Side chain replacements in a nanobody against a TfoX N-terminal domain protein

The target, a TfoX N-terminal domain-containing protein from unclassified Armatimonadota (possibly just one domain of it): MAFDAELAERVRGVLEQFPLEAGESWGEIKMFGGLCFTLNGKMTVGLGKLRLMIRLSDVDSEEAMASDLVEPMDFTGKPLKNFAYVKEEGFASDEQLLEWIRKSATYVRTLPDKPKKPRKK

The starting nanobody: EVQLVESGGGLVQPGGSLRLSCAASGGTLRGYDIGWFRQAPGKEREFVAAINMDDGNTAYADSVKGRFTISADNSKNTAYLQMNSLKPEDTAVYYCAKNEGFRPSDWGQGTLVTVSS

The site centres on the target's Met31-Phe32-Gly33 turn, a neighbouring hydrophobic strand surface that includes Cys36, Met53 and Tyr85, and a loop carrying Met73, Phe75 and Lys78. All structures and binding outcomes here come from computer prediction, and none has been measured. Numbering is sequential along each chain, so it differs from standard antibody schemes. Replacements are always in the binder, and each variant is compared with the template, meaning the best design so far.

The first variant is Gly101 to Phe in CDR3, where glycine makes a backbone hydrogen bond with target Gly33. This is expected to reduce affinity. No reliable pose emerges, so contacts cannot explain the result, and the starting design remains the template.

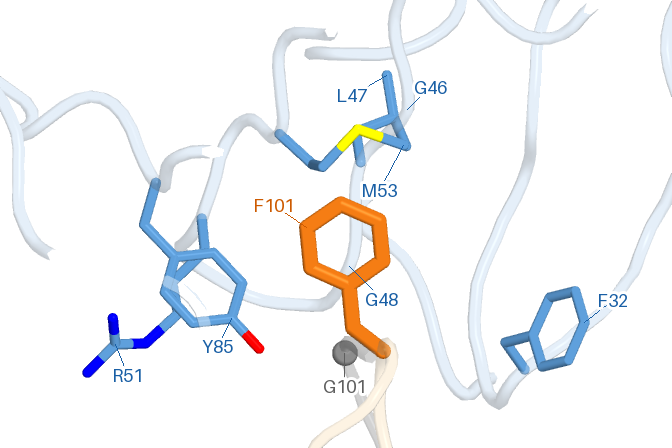
Gly101 to Phe near target Phe32, Arg51 and Tyr85, with the old side chain gray, the new one orange and target residues blue. The close-ups each come from a single predicted structure, whose polar contacts are dashed; a bond that most other predictions lack is treated as absent in the text.

Next, Gly31 to Glu in CDR1 is paired with Asp55 to Glu in CDR2. Gly31 grazes target Met1 and Ala2, and Asp55 hardly reaches target Lys30. The pair is predicted to boost binding and becomes the template. Glu31 finds no lasting partner, while Glu55 forms a salt bridge with Lys30, which binder Asn52 now also touches. Glutamate's longer reach may help, but this variant cannot apportion the credit.

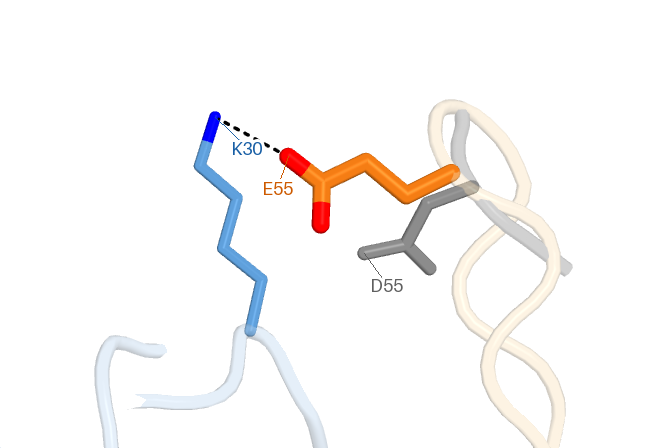
Asp55 to Glu beside target Lys30.

Ala59 to Met in CDR2 comes with Glu100 to His in CDR3. Ala59 rests on target Phe32, and Glu100 brushes Phe32 and Gly33. The result is a large predicted loss. His100 stays marginal, Met59 meets target Ile29, Met31, Cys36 and Met43, and the pose shifts, taking framework Phe37 off target Phe75. Methionine may be too bulky here, though the histidine could also contribute.

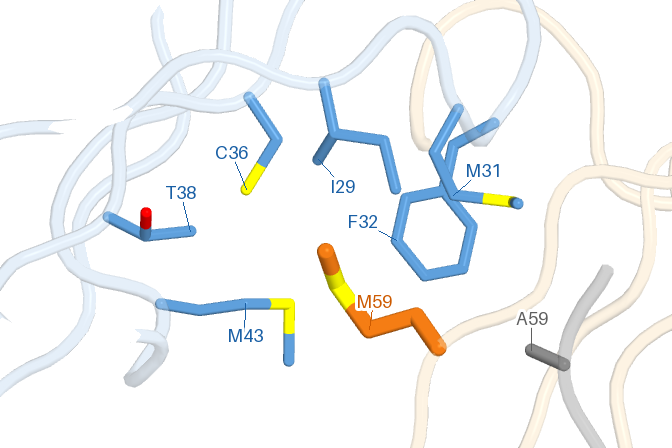
Ala59 to Met among target Ile29, Met31, Phe32 and Met43.

Asn52 to Pro replaces a CDR2 residue lying against target Lys30. It is predicted to diminish binding. Proline has no stable contact, and binder Glu55 stops packing on Lys30, although binder Asn57 gains a backbone bond there. Proline's restricted backbone probably reshapes the loop.

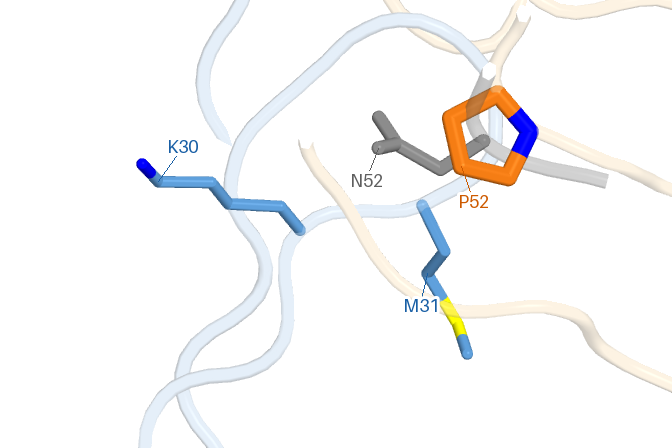
Asn52 to Pro near target Lys30 and Met31.

Gly101 to Lys returns to the glycine that bonds with target Gly33. Affinity is expected to fall. The backbone bond survives, and the lysine lies along target Gly48, Lys49 and Arg51. Putting a positive charge beside positive side chains plausibly costs more than the added contact returns.

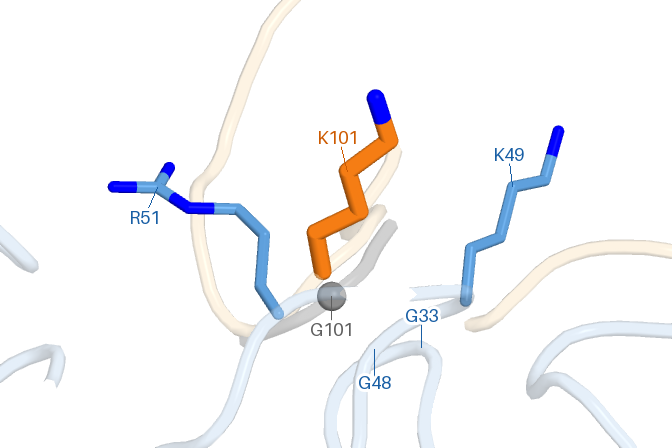
Gly101 to Lys beside target Gly48, Lys49 and Arg51.

Another variant combines Asn52 to Pro with Asn99 to Val in CDR3. In the template these asparagines touch target Lys30 and Phe32, respectively. Predicted binding is about unchanged, and the template stays. Pro52 again loses its contact, while Val99 keeps Phe32. Since proline alone gives a predicted loss, valine seems to compensate, perhaps because a nonpolar group suits the aromatic ring better than an amide does.

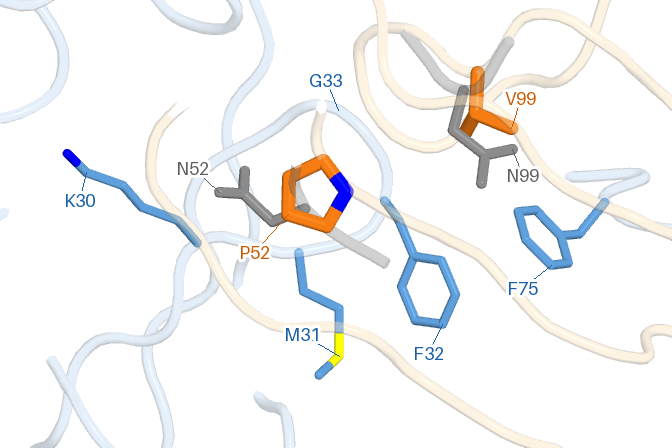
Asn99 to Val and Asn52 to Pro, with target Lys30, Phe32 and Phe75.

Ala50 to Lys changes a small CDR2 side chain that sits against target Phe32. This is expected to reduce affinity sharply. The complex has no trustworthy pose, but a long, charged residue is likely a poor fit where a methyl group meets the ring.

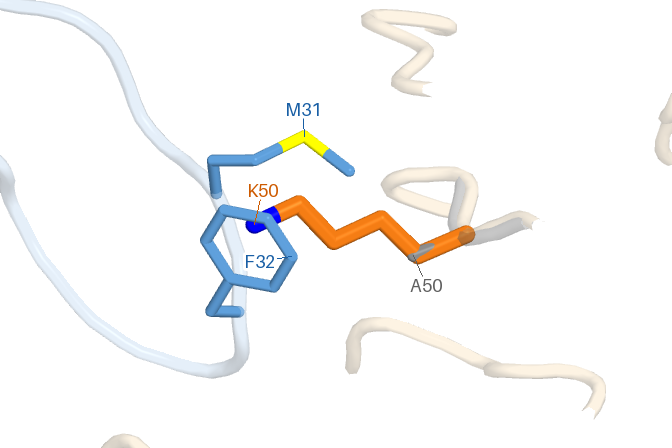
Ala50 to Lys, overlaid on the template's pose, beside target Met31 and Phe32.

Ile51 to Val shortens a CDR2 residue that only skims target Met31. Predicted affinity holds about level, and Ile51 is kept. Valine skims Met31 too, and binder Asn52 eases off target Lys30. Position 51 appears to contribute little directly.

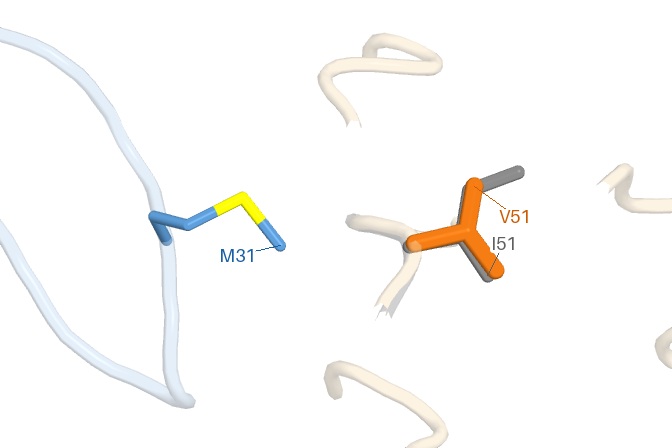
Ile51 to Val near target Met31.

Asn57 to Val alters a CDR2 residue that lies on target Ile29 and hydrogen bonds to the backbone of target Lys30. The outcome is a predicted loss. Valine touches target Met31 instead, and its lack of a hydrogen-bonding side chain is the likely problem.

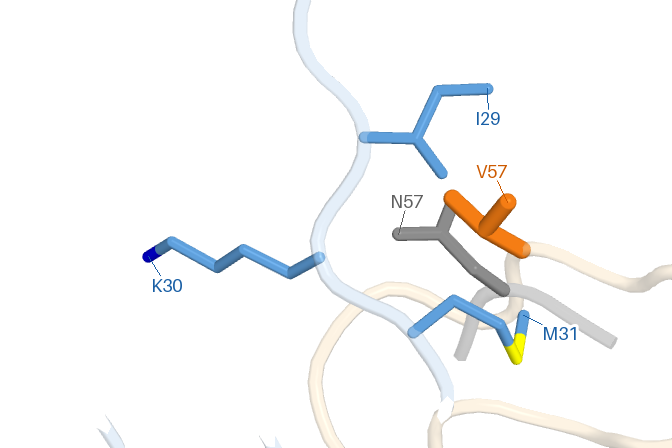
Asn57 to Val beside target Ile29, Lys30 and Met31.

Asn99 to Ile replaces the CDR3 amide resting on target Phe32. It is expected to enhance affinity, and Ile99 joins the template. Isoleucine contacts both Phe32 and target Phe75, while a salt bridge from binder Arg103 to target Asp74 disappears. As with valine, a branched hydrophobic side chain seems to suit these aromatic surroundings.

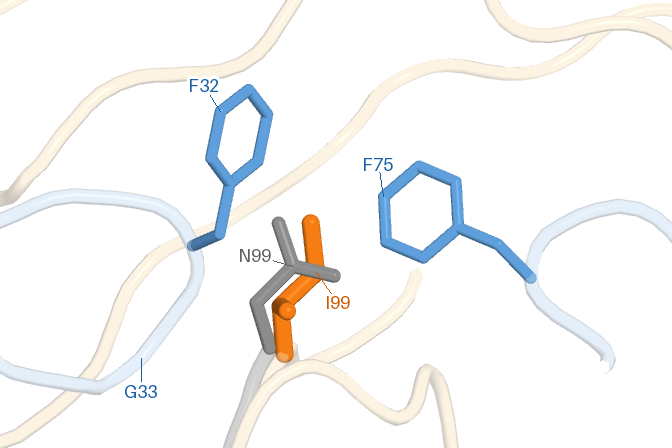
Asn99 to Ile with target Phe32, Gly33 and Phe75.

Asn57 to Asp puts an acid in place of the amide that contacts target Ile29 and the Lys30 backbone. This is predicted to diminish binding. Aspartate hardly engages the target, although binder Asn52 picks up a bond to that backbone. Neither aspartate nor valine has a side chain hydrogen bond donor, which may explain why both fall short.

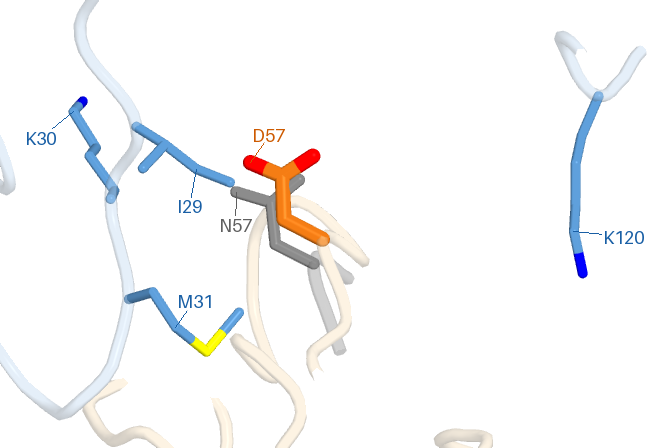
Asn57 to Asp near target Ile29, Lys30 and Met31.

Glu55 to Asp shortens the side chain that pairs with target Lys30. No clear change in binding is predicted, so Glu55 stays. The salt bridge is gone, and binder Ala59 gains contact with target Met31. The bridge thus looks dispensable in this template, and the earlier paired gain cannot safely be assigned to it.

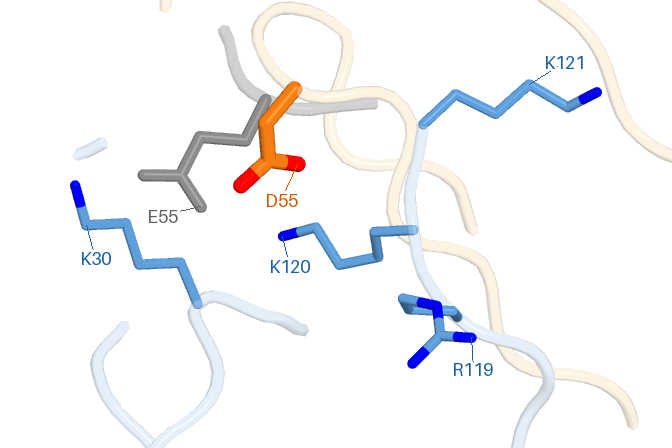
Glu55 to Asp with target Lys30, Arg119, Lys120 and Lys121.

Gly101 to Phe is now made in the template carrying Glu31, Glu55 and Ile99, where the glycine still bonds to target Gly33. This time there is a predicted gain, and Phe101 is carried forward. Its backbone bonds with target Phe32, Gly33 and Tyr85, and it packs against target Gly46, Leu47, Gly48, Arg51, Leu52, Met53 and Tyr85. Binder Phe102 gives up Gly46 and Leu47, so the rings apparently share the hydrophobic surface. Nearby Ile99 may help position the loop, but the contacts do not establish why the same replacement fares differently in the starting design.

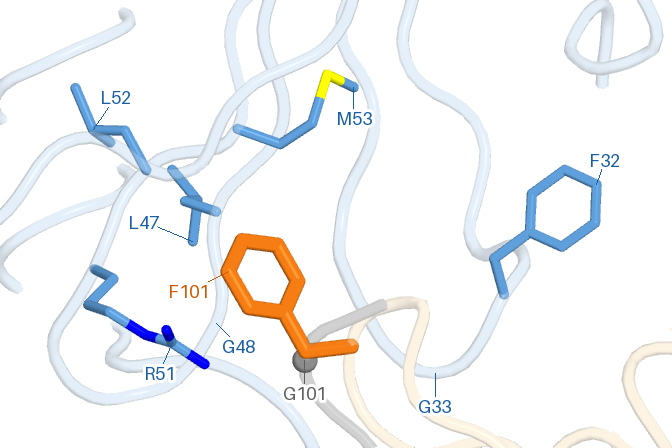
Gly101 to Phe among target Phe32, Leu47, Arg51 and Met53.

Phe101 to Tyr is combined with Arg103 to His. Phe101 covers the surface around target Leu47 and Met53, and Arg103 sits near the like charge of target Arg51. The pair is expected to reduce affinity. Tyr101 moves out toward target Ala2, Gly48 and Lys49, binder Phe102 reclaims Gly46 and Leu47, and His103 just grazes target Tyr85. The hydroxyl may be hard to bury, though neither replacement is tested alone.

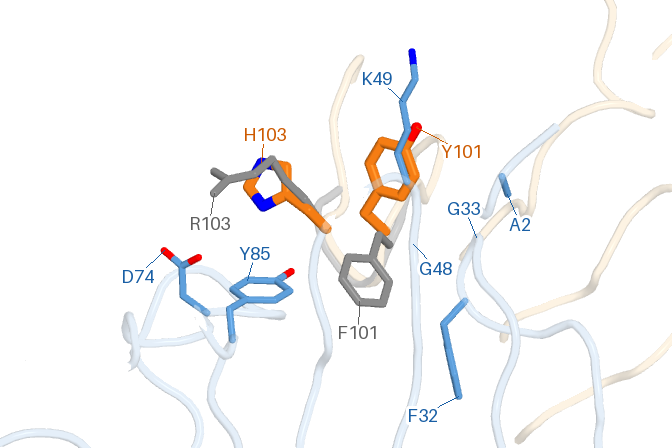
Phe101 to Tyr and Arg103 to His, with target Gly48, Lys49 and Tyr85.

Ile99 to Pro comes with Phe102 to Trp. Ile99 touches target Phe32 and Phe75, while Phe102 bonds to the Phe32 backbone and nestles among target Phe32, Cys36, Met43, Met53 and Met73. A large loss is predicted. Trp102 keeps those contacts and adds target Gly46 and Phe75, but Pro99 loses Phe75 and binder Asp33 stops packing on target Gly33. Either a constrained backbone or an oversized ring could be responsible.

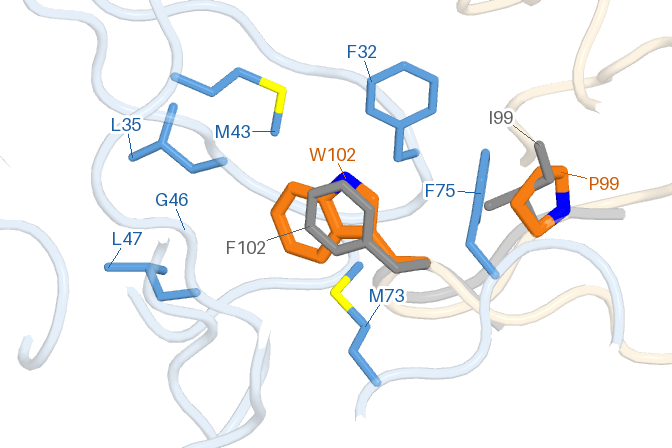
Phe102 to Trp and Ile99 to Pro, with target Phe32, Met43, Met73 and Phe75.

Asn52 to Ile is paired with Phe102 to Leu. Asn52 now only brushes target Lys30 and Met31, whereas Phe102 occupies the methionine-rich pocket beside target Phe32. Together they are predicted to diminish binding greatly. No dependable pose results. Losing the ring is a plausible cause, but Ile52 cannot be ruled out.

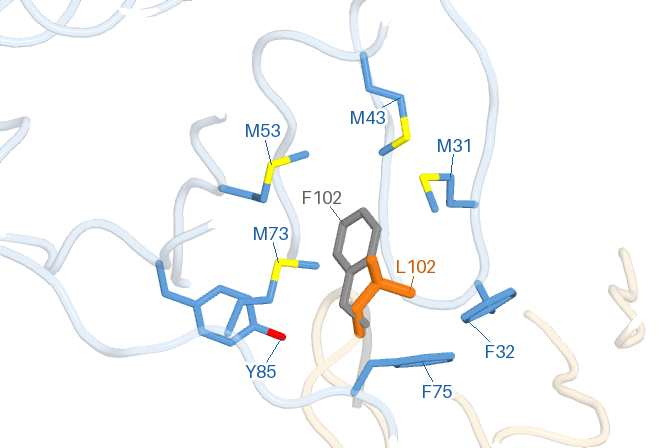
Phe102 to Leu near target Phe32, Met43, Met53 and Met73.

Phe102 to Ile changes only the residue in that pocket. This is expected to reduce affinity severely, again with no credible pose. Isoleucine is hydrophobic too, so the pocket probably needs phenylalanine's size and flat shape, a reading consistent with the leucine and tryptophan variants.

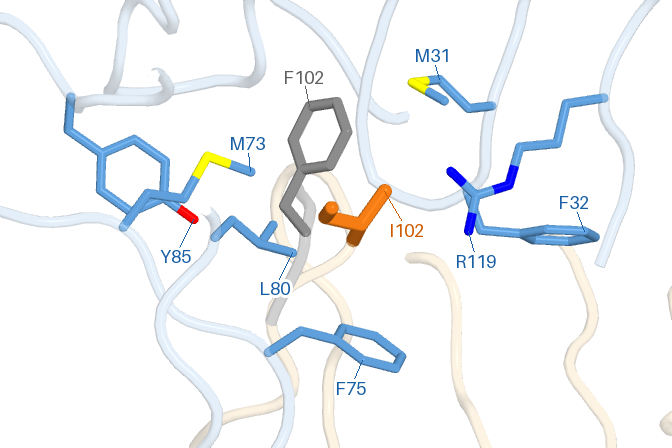
Phe102 to Ile near target Phe32, Met73, Phe75 and Tyr85.

The best design overall carries Gly31 to Glu, Asp55 to Glu, Asn99 to Ile and Gly101 to Phe. Its interface is modelled with confidence, and it shows a large predicted gain over the start.

Its sequence: EVQLVESGGGLVQPGGSLRLSCAASGGTLREYDIGWFRQAPGKEREFVAAINMDEGNTAYADSVKGRFTISADNSKNTAYLQMNSLKPEDTAVYYCAKIEFFRPSDWGQGTLVTVSS

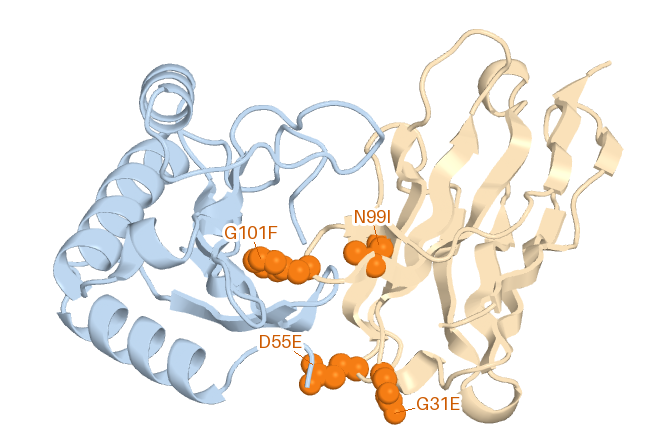
The final complex, with the target pale blue, the binder pale orange and the side chains that differ from the start as orange spheres.

The predictions favor a binder that surrounds target Phe32 and Phe75 with well-fitted hydrophobic groups. That means Phe102 in the methionine-rich pocket, a branched nonpolar residue such as Ile at 99, and, with the other retained replacements present, Phe101 against target Leu47, Met53 and Tyr85. Small alanines at binder 50 and 59 and a hydrogen-bonding Asn57 are preferred, while position 55 accepts either acid. Binder Asp33 bonds to the target's turn, binder Phe37, Phe47 and Pro104 cover target Phe75, and binder Glu44 pairs with target Lys78, although none of these is varied.

The predictions argue against lysine at binder 50 or 101, proline alone at 52, valine or aspartate at 57, and giving up Phe102. Met59, Pro99 and Tyr101 are suspect, but each appears only alongside another replacement.